The target is a DUF4878 domain-containing protein from Neisseriaceae.

Target sequence: MKKWICLLPLVSLLTACGGEPSNSDIKGALAKTLAAQMNIYSTADQMTGGDTNLSEIAEKIQSNLSVSKAGSCVKADTEGKRFECPISYEIGEYEINGMKVPANTGSTTIVLVRTDSGWAAY

Starting nanobody, numbered sequentially along its chain: QVKLEESGGGLVQAGGSLRLSCAASGSINIRLIFGWFRQAPGKEREFVADINWFFGFTYYADSVKGRFTIYRDNYKNTVYLQMNSLKPEDTAVYYCNARDVATGENYWGQGTQVTVSS

A model of the two together, with the target as the first chain:
């Protein structure tokens, strides 16, 4: 059985391994999406009287998030910057302000786009 | 395009419980926030609760905190509203909503009637 472990020099790992995002890249992109969404909630919270601890919620989600590819990503452009990635994920149980948030699991397909600042998830 | 279909409404006595379901289809993505709004006769539509589709965090109107719980099942693309300790003032048409937080685009269901008798 052939392994897709790259034995090439470090500088060419991304190009030699097909260029698709890694599990670490996907988790990082999701963390950026979470931060953006919390910024939008911060605006809404201000309008509704504002007692939600959004930074603590974001930290809890991020530290309890596990994500992995559920199969190979599919290249979605000719330049190799856009990939459709099937993922499995879990956000483990956490507690915020004395309230338990139950664990949640799922699978979905997300879009990863390579940008100058790293991967973005859509 | 996201399509939303509510179910689970009905008539219930005060103090009772109902669970609403909102089945979603179409282009579901990680930027969506799903929620419930309600509108009683002669009143403006008001926010009830929402949940971030992917990350699962929730927000509730003060009038329903501790009585209502929103949750989702990402495998079924369905959002639920568990309504406990119902009061006559909870009587309304309940609408499921999905909002793309990046574009501000909203998608609405057709509504389901909840009637709480005293």
């Amino acid at each position: 059985m052939k392994k897709w472990i790259c034995l090439l020099p470090l500088v060419s790992l991304l190009t030699a391994c097909g260029g698709e995002p890694s599990n670490s890249d996907i988790k990082g992109a999701l963390a950026k999406t979470l931060a953006a969404q919390m910024n939008i909630y911060s605006t809404a919270d201000q309008m509704t009287g504002g007692d939600t601890n959004l930074s603590e919620i974001a930290e809890k989600i991020q530290s309890n998030l596990s994500v992995s590819k559920a199969g190979s990503c599919v290249k979605a452009d000719t330049e190799g910057k856009r990939f459709e990635c099937p993922i499995s994920y879990e956000i483990g149980e956490y507690e915020i302000n004395g309230m338990k948030v139950p664990a949640n699991t799922g699978s979905t397909t997300i879009v990863l786009v390579r940008t100058d600042s790293g991967w973005a998830a859509y | 395009q996201v399509k939303l279909e509510e179910s689970g409404g009905g008539l219930v006595q005060a103090g009772g419980s109902l669970r609403l379901s909102c089945a979603a289809s179409g282009s579901i993505n990680i930027r969506l926030i799903f929620g419930w709004f309600r509108q009683a006769p002669g009143k403006e539509r008001e926010f009830v609760a929402d949940i971030n589709w992917f990350f699962g965090f929730t927000y509730y109107a003060d009038s329903v905190k501790g009585r209502f719980t929103i949750y989702r099942d990402n495998y079924k693309n369905t959002v639920y509203l568990q309504m406990n300790s119902l009061k006559p003032e909870d009587t309304a048409v309940y609408y499921c909503n999905a909002r793309d937080v990046a574009t501000g685009e909203n998608y609405w269901g057709q509504g389901t009637q909840v009637t709480v008798s005293s």

Every structure and binding outcome here is computed, not measured.

Problem: Is the binder mutation F55M predicted to be better, worse or a tie?

Solution: Far worse. In CDR2, F55 nestles against the target's helical L30, T33, L34, Q37 and I61. Methionine yields no reliable pose, suggesting that this mostly greasy patch needs a ring. The starting design remains the reference.

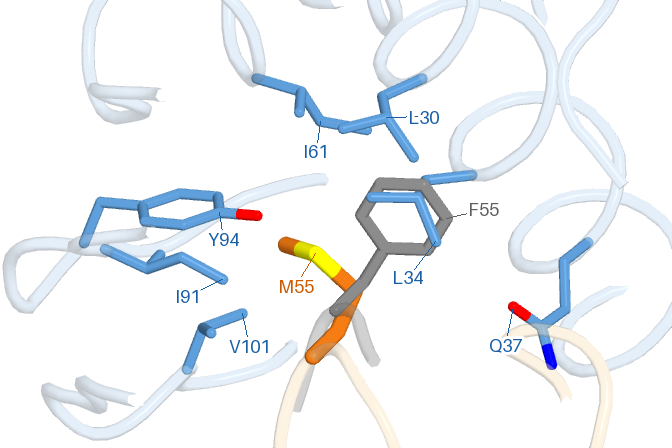
F55M near target L30, L34, Q37 and I61, with the old side chain gray, the new one orange and target residues blue. In every panel, a dashed line is a polar contact in that particular model; some don't hold up in repeat predictions, and the text doesn't count them.

Problem: Should I prioritize F55Q when choosing binders to make?

Solution: No, predicted binding falls sharply. Again the binder cannot be placed with confidence. A polar amide is probably a poor substitute for a ring among leucines and isoleucine.

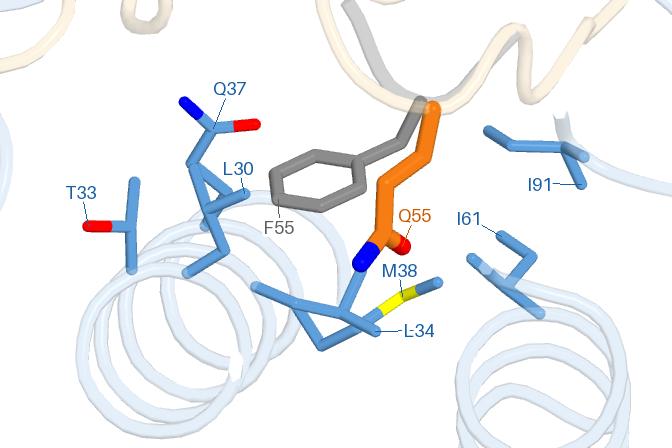
F55Q, laid onto the reference pose, near target L30, L34, Q37 and I61.

Problem: How would you characterise the effect of I30V with Y59R?

Solution: Favourable: predicted binding improves, and this design becomes the reference. In CDR1, V30 keeps the target's strand residues A121 and Y122 and trades target T33 for L30 and I110. In CDR2, R59 still leans on target Y41 but leaves T48. Binder N52 gains a hydrogen bond to target Y41. The two mutations arrive together, so the credit cannot be divided.

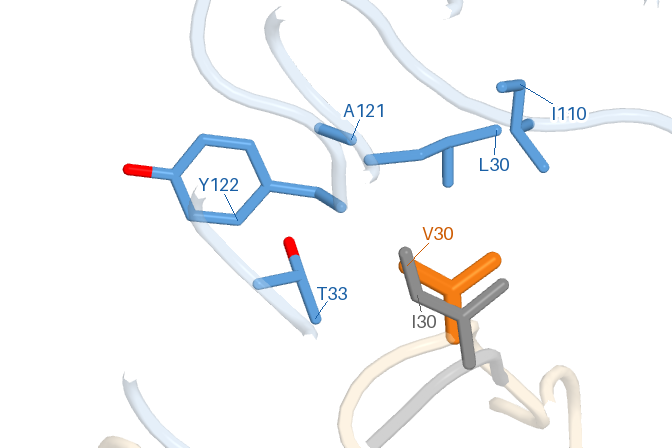
I30V near target L30, I110, A121 and Y122.

Problem: Would V101S be preferred over the reference?

Solution: Yes, it is predicted to bind better and becomes the reference. In CDR3, valine touches target Q37 and I40, while serine touches only Q37. A small polar group may suit that glutamine better.

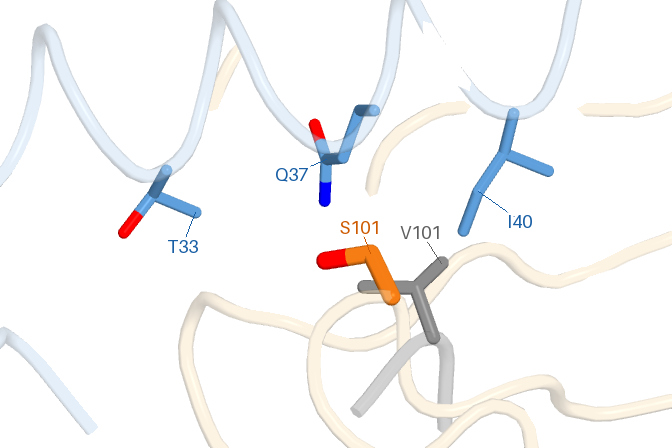
V101S near target Q37 and I40.

Problem: Can I order R59Y without worrying about losing binding?

Solution: No, predicted binding drops. In the current reference, R59 forms a salt bridge with target D45. Tyrosine keeps the contact with target Y41 and hydrogen-bonds to T48, but cannot pair charges, which likely explains the loss. Arginine stays.

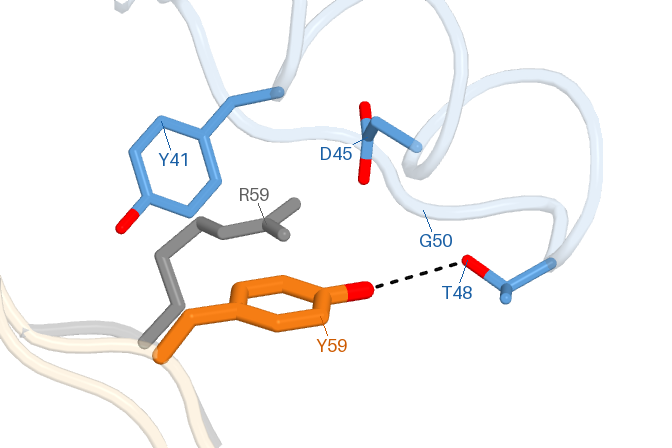
R59Y near target Y41, D45 and T48.

Problem: Would D50E hurt how this binder sticks to the target?

Solution: Yes, it is predicted to hurt. D50, in CDR2, lies near the like-charged target D45, whereas glutamate rests against target Y41. The negative charge remains, and these contacts do not explain the decline.

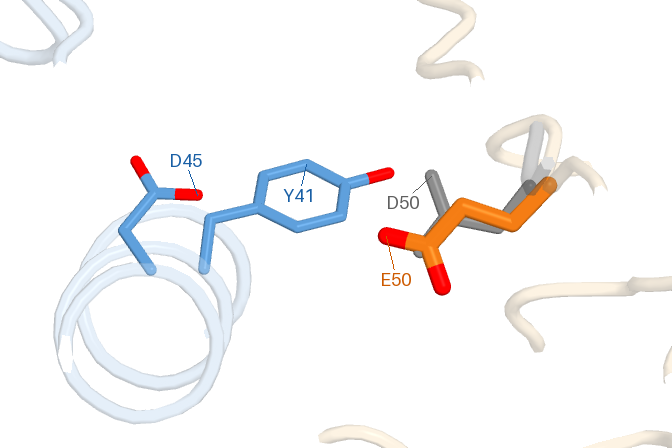
D50E near target Y41 and D45.

Problem: Does S101L come out better, worse or tied?

Solution: Worse, by prediction. Leucine reaches target I40 as well as Q37, as valine did. Meanwhile binder I33 loses target Q37, and binder N52 loses its hydrogen bond to target Y41. The added bulk may unsettle its neighbours.

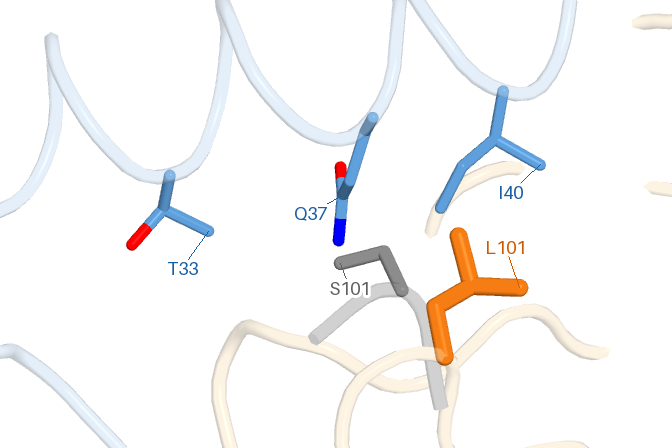
S101L near target Q37 and I40.

Problem: Does W53F deserve priority?

Solution: No, predicted binding falls. Neither ring at this CDR2 position touches the target consistently, so contacts offer no explanation. Tryptophan might support the shape of the loop.

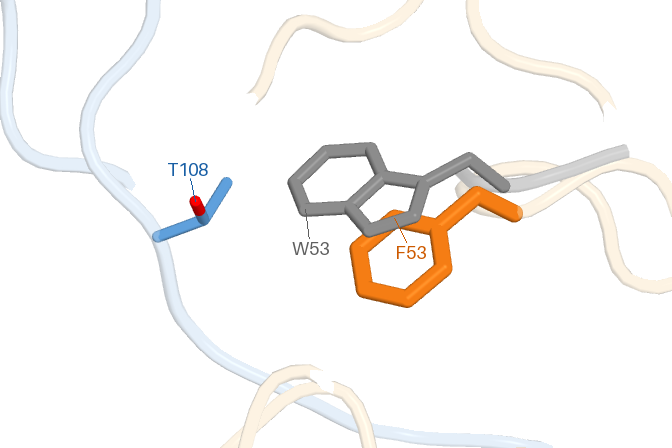
W53F near target T108.

Problem: What is the effect of N29V with N52Y?

Solution: Unfavourable: predicted binding suffers. Position 29, in CDR1, touches target Y122 either way. In CDR2, N52 hydrogen-bonds to target Q37 and Y41, while tyrosine merely rests on Q37. Binder V30 gains a backbone bond to target Y122, but binder I33 and F55 lose contacts. The missing N52 bonds are a plausible cause, though neither mutation is tested alone.

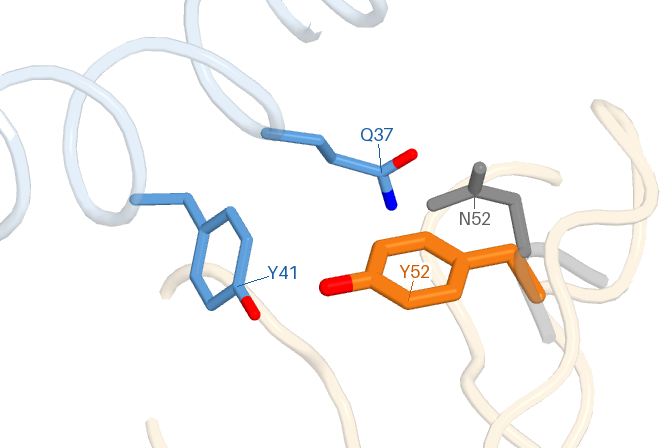
N52Y near target Q37 and Y41.

Problem: Would F55Y with R59N be preferred over the reference?

Solution: No, the reference is predicted to bind far better. Y55 hydrogen-bonds to the backbone of target L30 but leaves T33. N59 loses the salt bridge to target D45 and only grazes Y41, which also loses its bond to binder N52. Either mutation could contribute.

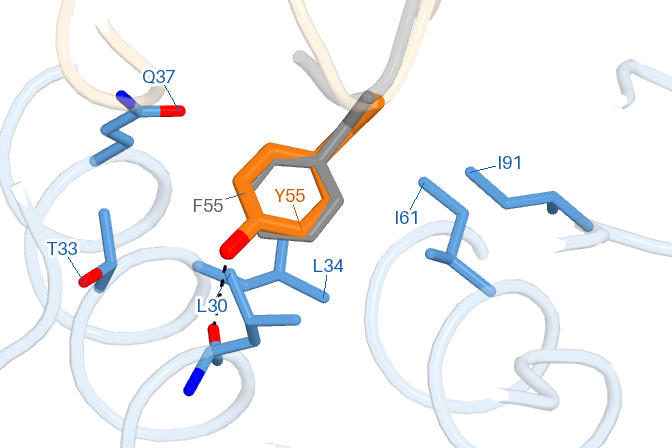
F55Y near target L30, T33, L34 and I91.

Problem: Can I order R31Q and expect to keep binding?

Solution: Yes, predicted binding improves greatly, and this design becomes the reference. In CDR1, R31 touches target Y122 and makes a backbone hydrogen bond to target Q37. Glutamine keeps both, settles against target T33, and adds hydrogen bonds to T33 and the backbone of A121. Its shorter, neutral side chain appears well suited to bridging helix and strand.

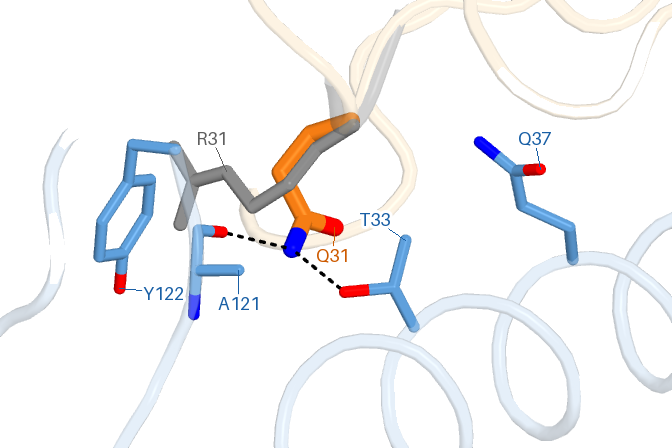
R31Q near target T33, Q37, A121 and Y122.

Problem: Would F55Y alone hurt binding?

Solution: Yes, the prediction is worse. Tyrosine bonds to the backbone of target L30 and reaches I61, but gives up side-chain packing on L30 and T33. Binder V30 also loses target I110. Accommodating the hydroxyl seems to cost more than its bond returns.

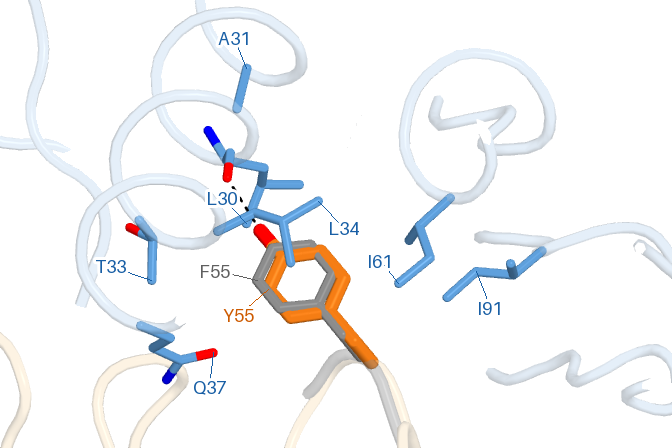
F55Y near target L30, T33, L34 and I61.

Problem: Is S101Y better, worse or a tie?

Solution: Far worse, as modelled. In this reference, serine hydrogen-bonds to target Q37. Tyrosine abandons it for target I40 and Y41, while binder Q31 loses packing on target T33 and binder N52 its bond to Y41. Again, bulk here seems to disturb contacts elsewhere.

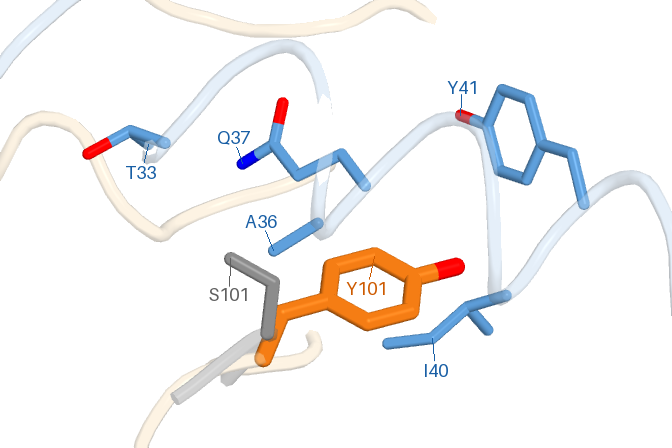
S101Y near target Q37, I40 and Y41.

Problem: Should I prioritize S101R?

Solution: No, predicted binding falls steeply. Arginine lies against target Q37 and I40 without serine's hydrogen bond. Despite new contacts elsewhere, binder Q31 loses its bonds to target T33 and Q37. Polarity alone is apparently not enough, and the side chain also needs to be small.

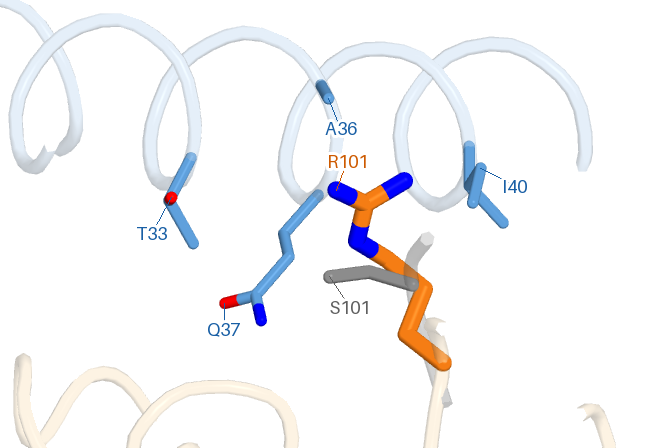
S101R near target T33, Q37 and I40.

Problem: How would you characterise L32F with F55Y?

Solution: Unfavourable for predicted binding. Position 32, in CDR1, only brushes target Q37 with either side chain. Y55 repeats the contact changes it makes alone, and binder V30 again loses target I110. F55Y may account for the decline, and L32F offers no evident rescue.

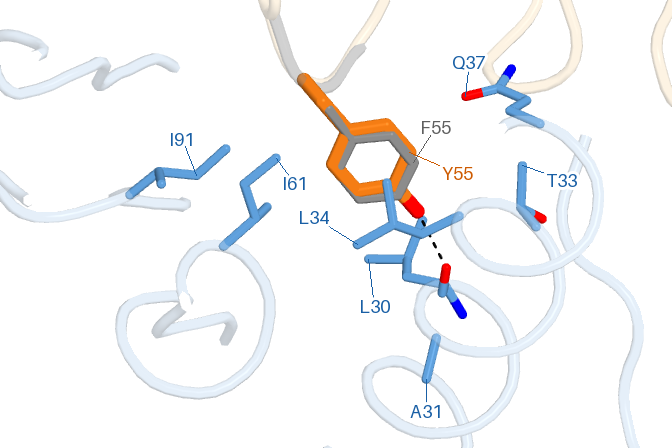
F55Y near target L30, T33, L34 and I61.

Problem: Would N52S be preferred over the reference?

Solution: No, predicted binding is about the same, so N52 stays. Serine keeps the hydrogen bond to target Q37 and drops the one to Y41. Binder D50 now bonds to that tyrosine, which may compensate.

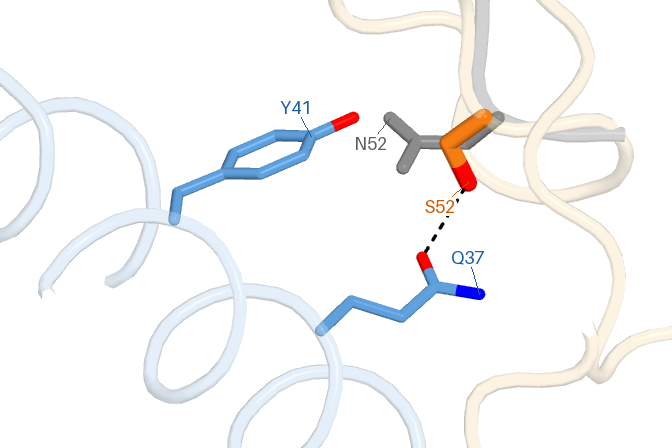
N52S near target Q37 and Y41.

Problem: Can I order L32W without worrying about losing binding?

Solution: No, binding is expected to drop. Tryptophan, like leucine, scarcely reaches target Q37, so the contacts leave this result unexplained.

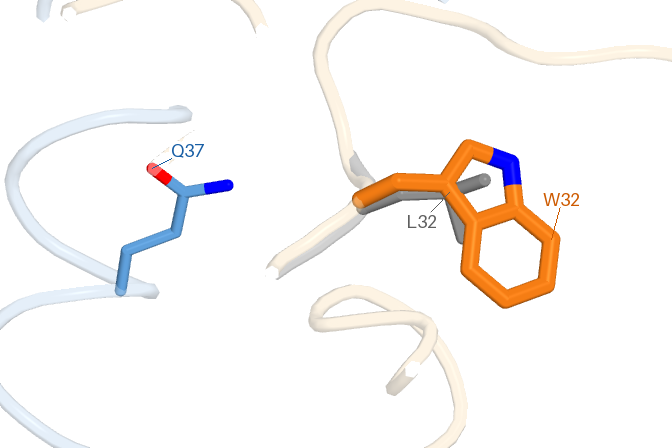
L32W near target Q37.

The best design carries I30V, R31Q, Y59R and V101S. It has a confidently modelled interface and is predicted to bind far better than the start.

Final sequence: QVKLEESGGGLVQAGGSLRLSCAASGSINVQLIFGWFRQAPGKEREFVADINWFFGFTRYADSVKGRFTIYRDNYKNTVYLQMNSLKPEDTAVYYCNARDSATGENYWGQGTQVTVSS

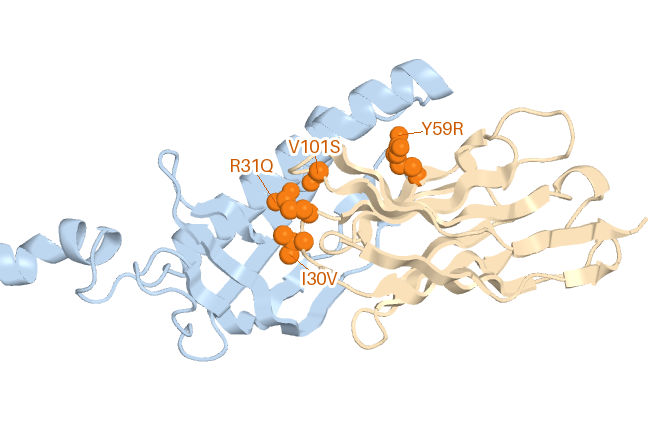
The final complex, with the target pale blue, the binder pale orange and side chains that differ from the start as orange spheres.

The predictions favor a binder that covers this target's hydrophobic surface and meets its polar groups precisely. Phenylalanine is preferred at binder position 55, against target L30, T33, L34 and I91. Binder F54 and F57 extend that aromatic cover, though neither is varied. In CDR1, V30 fits against target L30, I110, A121 and Y122, and glutamine at 31 links target T33, Q37 and A121.

Around target Q37 and Y41, the predictions favor small hydrogen-bonding residues: serine at binder position 101, and asparagine or serine at 52. Arginine at 59 supplies a positive partner for target D45.

They disfavor larger side chains at 101, methionine, glutamine or tyrosine at 55, and giving up the charge at 59. They also favor leaving binder L32, D50 and W53 as they are, although the contacts do not show why.